# Tuning a minibinder against prophage minor tail protein Z

Our target is prophage minor tail protein Z, from Bacillota: MITIDSIKFEEVERELGEYKAKAPIALSRALNRAAAKAKTNASRKAREQYNIKAKDINSTINITKANKSSLRAVLRSTGERIPLIKFKVNPSNPRPKKPPKVLRVEVKRGGLKELIGGFVADINGNKVFKRTSKARLPIQQLFGPAVPQMLGTSSIKEFIENEASKVFDQRLDHEIKRIMGGNS

We start from this 68-residue minibinder: QRPGRPPPLIETEDEARRGRRRRRLTKEEAEKTMKKVEKLMEEADEDQEDYLENLRYLMEYIKEMAEN

This is the structural model for those sequences.
């Protein structure tokens, strides 16, 4: 979860002067623009580090928009952990004629791993399974990280937050100048 | 000492569920999928012991995932 809120309310009111009644709408517009850019940048940055399609990231990221009273935009993922098959898996299809003894999986770029006992099967779409020795079921489906995990690493999180702050400041300046310049 | 050990990149279904309700297959979905697995078992060579064992385990998995 990434929360974008404003500590600048009084500063914006002072800068707007006689137009200070427009501070909440200017702030909410800037916050919402920053949230939209954060989502775009989150997807782009995550895909630089993780072998996953943009569609599988974007569908799990929700924005709760700021309004004039809340003055807070929230970027939140509602997705569960993503099925391992959505990452780089080799082979990614069932191979009944030549079943591999191991699967090669690369969730993060450069992090190739071999899954001993892993296999792909089509159970309403391709899925990665692994044998387990202790579970009530002898196999279980495998999952990669959830999008919040991808966005919550220190490098990605810092990037998203820094870029959102830049976009907020830029958009806020634009909104203030529009309000002030439109009356001169 | 700080909490914050990163969660593993790869988890099993049980670990990923974290107490959430398991998604179920309809009876029709389960029957269709079981027929596919049965056909694969019939077509497999006898020397594919690991593969055949995986298919047997898939049959059990599908039955467990089927709606009660």

Let's look at the site. The binder's opening loop and first helix lie along target residues Gln140 to Phe143, beside Arg81. Its second and third helices cover a largely nonpolar patch around the target's Pro96, Ile123 and Phe129, bordered by Arg131.

Every structure and outcome here is a computed estimate, and nothing has been measured. Each round tries a few swaps together on the best binder so far, which we'll call the working design.

## Round 1: E11Y, T33S

With E11Y and T33S, the modelled interaction gets stronger. In the binder's loop, Tyr11 gives up glutamate's salt bridge to target Arg81 but keeps the backbone hydrogen bond with Phe143. It adds packing against the target's Phe143 and Gly144, and a hydrogen bond to Gln149. On the second helix, Ser33 gains a bond to the backbone of target Asn124. Either swap could be responsible, and both enter the working design.

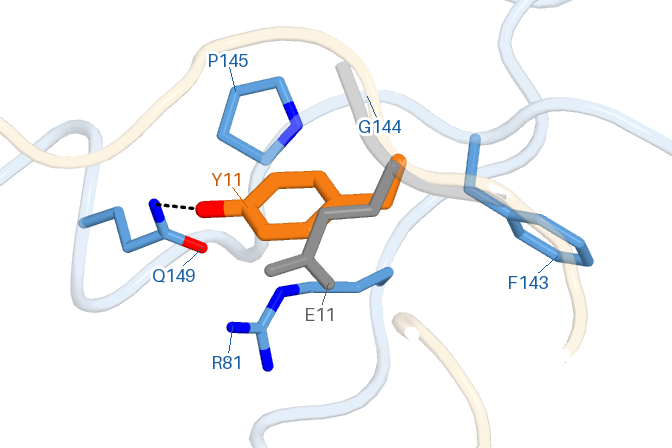
E11Y, with the old side chain gray, the new one orange, and target Arg81, Phe143, Gly144, Pro145 and Gln149 blue. Only one of the repeated predictions is pictured each time, with dashes for its possible hydrogen bonds; the text counts only contacts that most of the models share.

## Round 2: E13F, R22V, Y51F

E13F, R22V and Y51F make the predicted interaction far weaker. Glu13, on the first helix, hydrogen-bonds to the backbone of target Gln141, which a phenylalanine side chain cannot do. The binder docks differently, with Phe13 against the target's Ser77, Leu151 and Lys157. Val22 only grazes the target, and Phe51 loses target Pro99. We keep none of these.

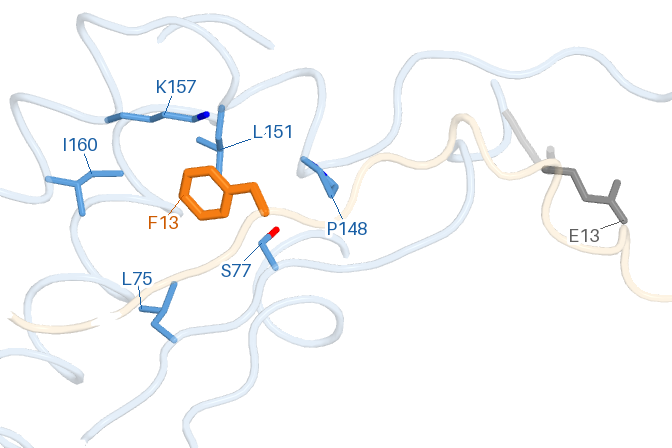
E13F near target Ser77, Leu151 and Lys157, with the old binder laid onto the new pose.

## Round 3: E13T, E64Y

Next come E13T and E64Y, and the modelled interaction weakens sharply, so both are dropped. Thr13 preserves the hydrogen bonds but stops packing against target Gln141 and Phe143, perhaps because it is too short. On the third helix, Tyr64 stays against target Leu137 and adds a bond to Arg136.

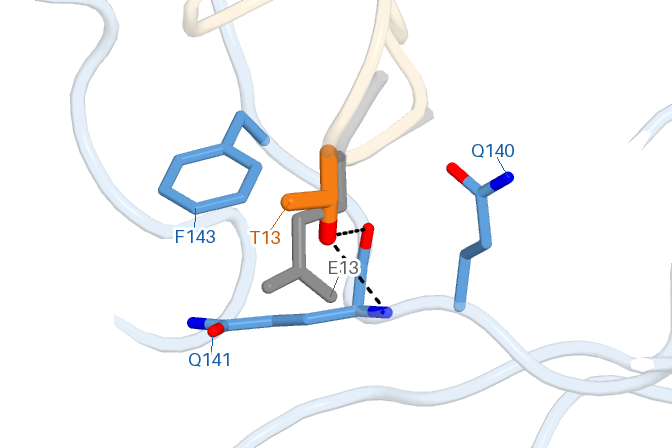
E13T beside target Gln140, Gln141 and Phe143.

## Round 4: Y11L, D50E, Y57Q

Y11L, D50E and Y57Q leave the predicted interaction much weaker and are discarded. The binder cannot be placed reliably, so we know only what is at stake: Tyr11's bond to target Gln149, Asp50's salt bridge to target Arg131, and Tyr57's packing against target Pro138 and Ile139.

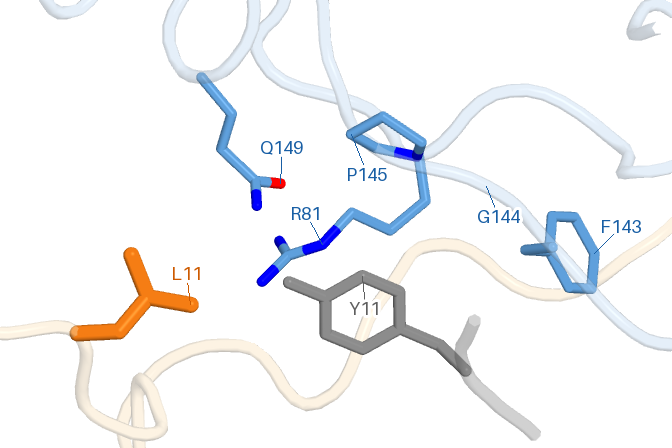
Y11L laid onto the earlier pose, near target Arg81, Phe143 and Gln149.

## Round 5: P8L, D14E

With P8L and D14E, the modelled interaction gets weaker, and we keep neither. The binder shifts, and loop position 8 moves from the edge of target Gln149 to Ile4 and Ala73. Glu14 loses the bonds Asp14 makes to target Gln140, suggesting that the shorter acid fits better.

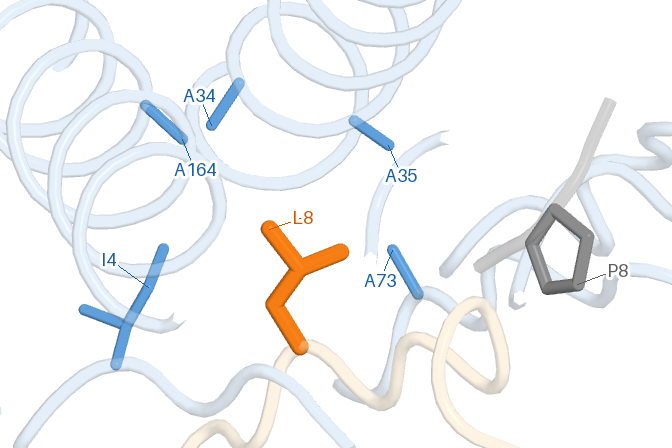
P8L near target Ile4 and Ala73, with the old binder laid onto the new pose.

## Round 6: E13D, A16R, S33M

E13D, A16R and S33M weaken the predicted interaction. Asp13 retains the charge and the backbone pairing with target Gln141, but loses the side-chain bond and packing there. Arg16 touches the same residues as alanine, while Met33 lacks serine's hydroxyl and loses the bond to target Asn124. The working design stands.

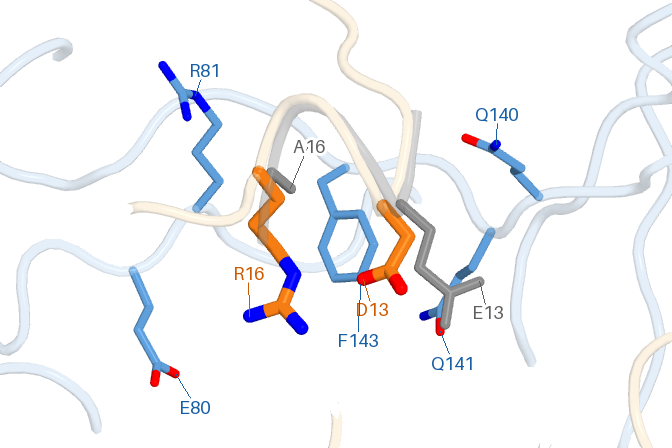
E13D and A16R with target Glu80, Arg81, Gln140, Gln141 and Phe143.

## Round 7: L25I, D50L

After L25I and D50L, the modelled interaction is far weaker, with no dependable placement, so we move on without them. In the working design, loop residue Leu25 rests on target Asn124, and third-helix Asp50 pairs with target Arg131. Round 4 also replaces Asp50, which makes it a suspect, though neither round isolates it.

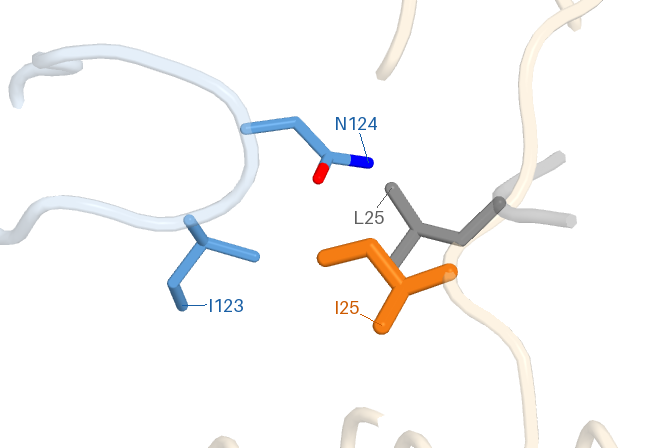
L25I with target Ile123 and Asn124.

## Round 8: R5E, L9E, Q48S

R5E, L9E and Q48S, all in loops, strengthen the modelled interaction. Glu9 keeps leucine's packing against target Val107 and Lys108 and adds a salt bridge to Lys113. Glutamate plausibly suits this spot because it has both a carbon stem and a charged tip.

Glu5 hardly reaches the target. Ser48 trades a bond to target Pro96 for packing against Pro99, while the binder's Asp45 takes up a backbone bond with that same Pro96. We can't divide the credit, and all three swaps carry forward.

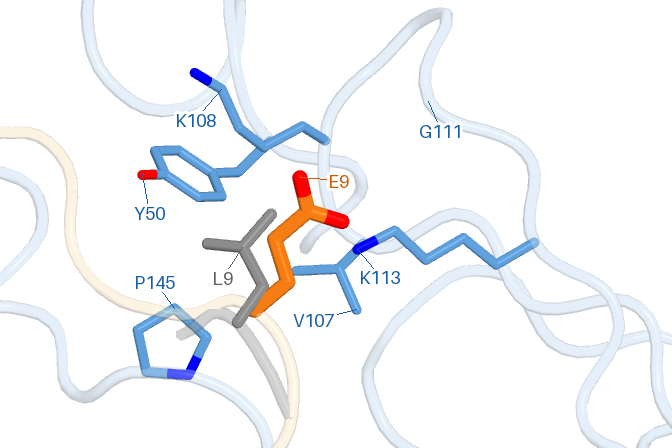
L9E among target Val107, Lys108 and Lys113.

## Round 9: R17F, K32E, E38K

With R17F, K32E and E38K, the predicted interaction is essentially unchanged. Phe17 adds packing from the first helix onto target Phe143, while second-helix positions 32 and 38 make no lasting contact before or after. An extra contact need not bring a gain, and we leave the working design alone.

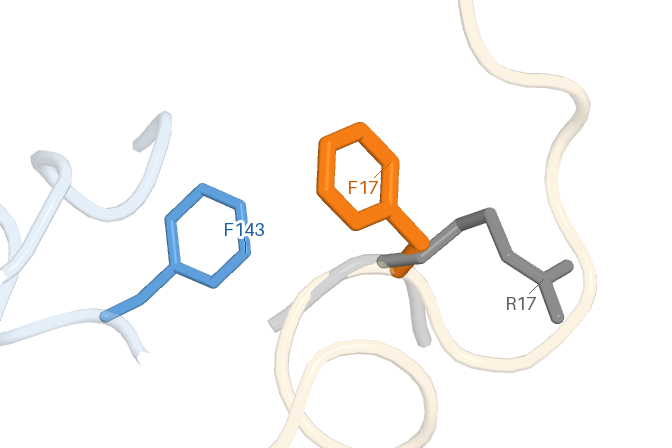
R17F beside target Phe143.

## Round 10: E9D, N54V

E9D and N54V give a weaker modelled interaction and are set aside. Asp9 loses the salt bridge to target Lys113, probably for lack of reach. On the third helix, Val54 still meets target Phe119 but cannot make asparagine's hydrogen bond to Arg131. Either loss could matter.

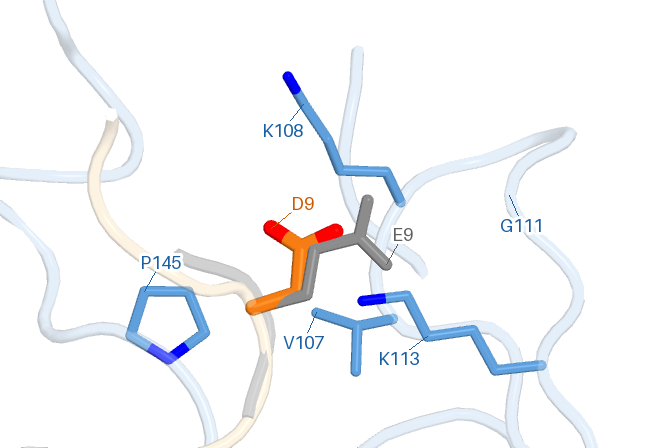
E9D near target Val107, Lys108 and Lys113.

## Round 11: A16R, S33N

Now take A16R and S33N: the predicted interaction weakens, so neither stays. Yet Arg16 gains a salt bridge to target Glu80, and Asn33 bonds to target Asn124. The cost may lie in what they displace, since position 16 stops packing against target Arg81 and the binder's Glu29 loses its hold on Asn124.

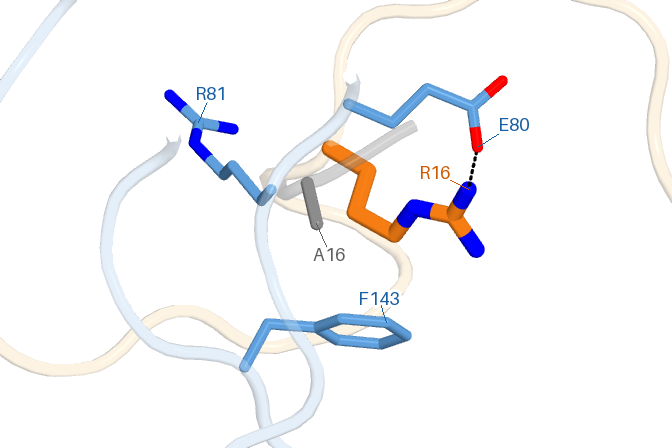
A16R with target Glu80, Arg81 and Phe143.

## Round 12: T12G, I62L

T12G and I62L weaken the modelled interaction and are dropped. Their own contacts don't explain it: position 12 still skims the target, and position 62 still meets target Ile123. However, the binder's Asp14 loses target Gln140, so flexible glycine may loosen the entry to the first helix.

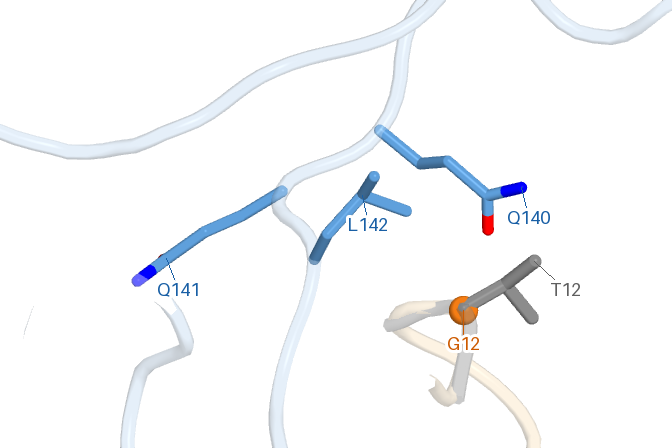
T12G alongside target Gln140, Gln141 and Leu142.

## Round 13: Y11F, A16Y, L40M

With Y11F, A16Y and L40M, the predicted interaction gets weaker. Lacking the hydroxyl, Phe11 loses the bond to target Gln149, and its packing against Phe143 goes too. Tyr16 adds contact with target Glu80, while Met40, on the second helix, only brushes the target prolines that leucine rests on. None is kept.

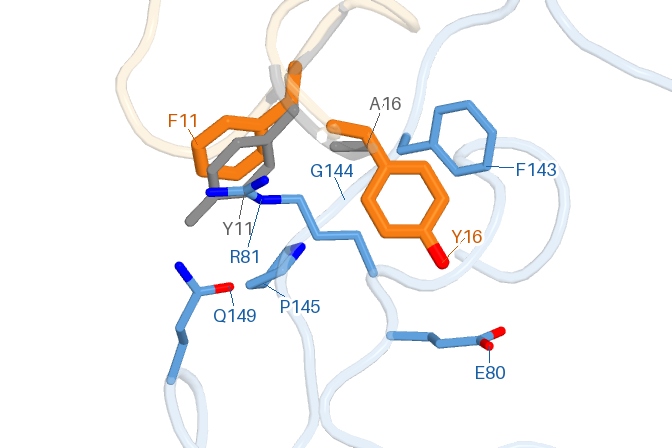
Y11F and A16Y among target Glu80, Arg81, Phe143 and Gln149.

## Round 14: E13R, R20G

E13R and R20G greatly weaken the modelled interaction, and we discard them. Arg13 keeps the backbone pairing with target Gln141, but no longer packs there, and its side chain bonds to that residue's side chain instead of its backbone. In the following loop, Gly20 gives up the salt bridge to target Glu80.

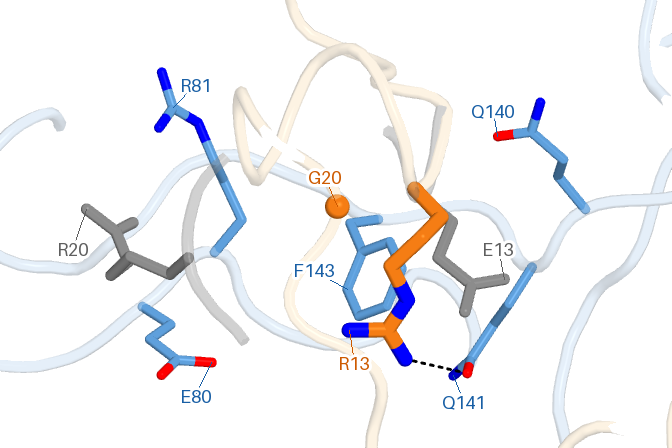
E13R and R20G with target Glu80, Arg81, Gln140, Gln141 and Phe143.

## Round 15: A16L, K36R

A16L and K36R yield a weaker predicted interaction and are not kept. Leu16 still lies against target Arg81 and Phe143, and Arg36 preserves the salt bridge to target Asp122, so the contacts offer no clear reason. Every larger residue tried at position 16 accompanies a setback, which hints at limited room.

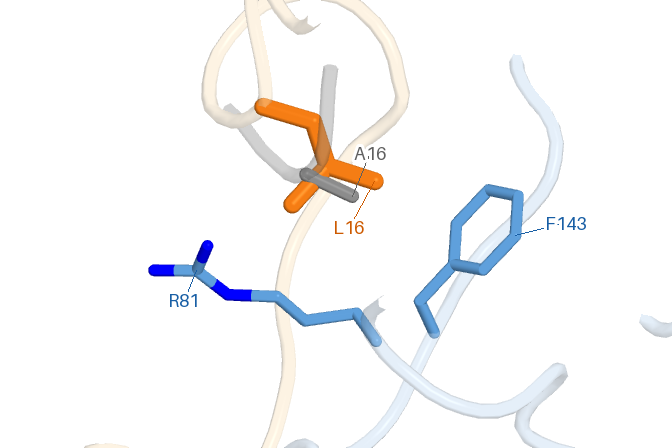
A16L beside target Arg81 and Phe143.

## What this target wants

The best design comes from round 8 and carries R5E, L9E, E11Y, T33S and Q48S. Its modelled interaction is far stronger than the starting binder's, and its interface is confidently predicted.

Here is its sequence: QRPGEPPPEIYTEDEARRGRRRRRLTKEEAEKSMKKVEKLMEEADEDSEDYLENLRYLMEYIKEMAEN

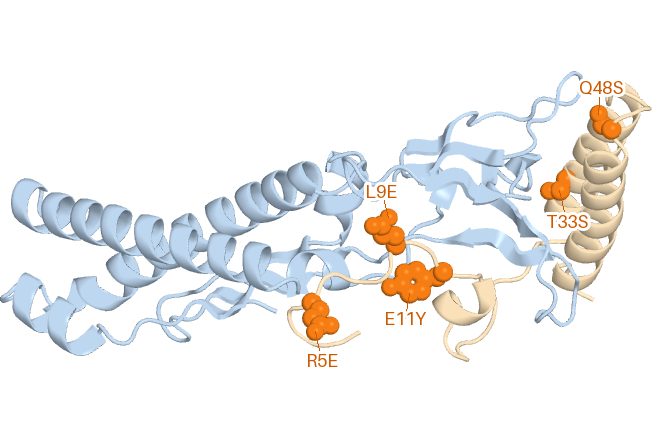
The final complex, with the target pale blue, the binder pale orange and the changed side chains as orange spheres.

Because swaps always come in groups, each preference is an inference. In the binder's opening loop, the predictions favor Glu9, long enough to reach target Lys113, and Tyr11, with a ring for packing and a hydroxyl for target Gln149. On the first helix, they favor Glu13 and Asp14 against target Gln140 and Gln141, and a small Ala16 against target Arg81 and Phe143.

Across the other patch, the favored design sets Leu40 and Tyr51 against the target's prolines, and Leu58, Tyr61 and Ile62 around target Ile123. Polar partners complete it: Ser33 and Glu29 near target Ile123 and Asn124, and Glu53 and Asn54 at target Arg131. Asp50 seems worth retaining, although its salt bridge comes and goes.

The predictions argue against replacing Glu13, enlarging Ala16, shortening Glu9 or putting glycine at position 12. At this site, a side chain's length appears to matter along with its charge.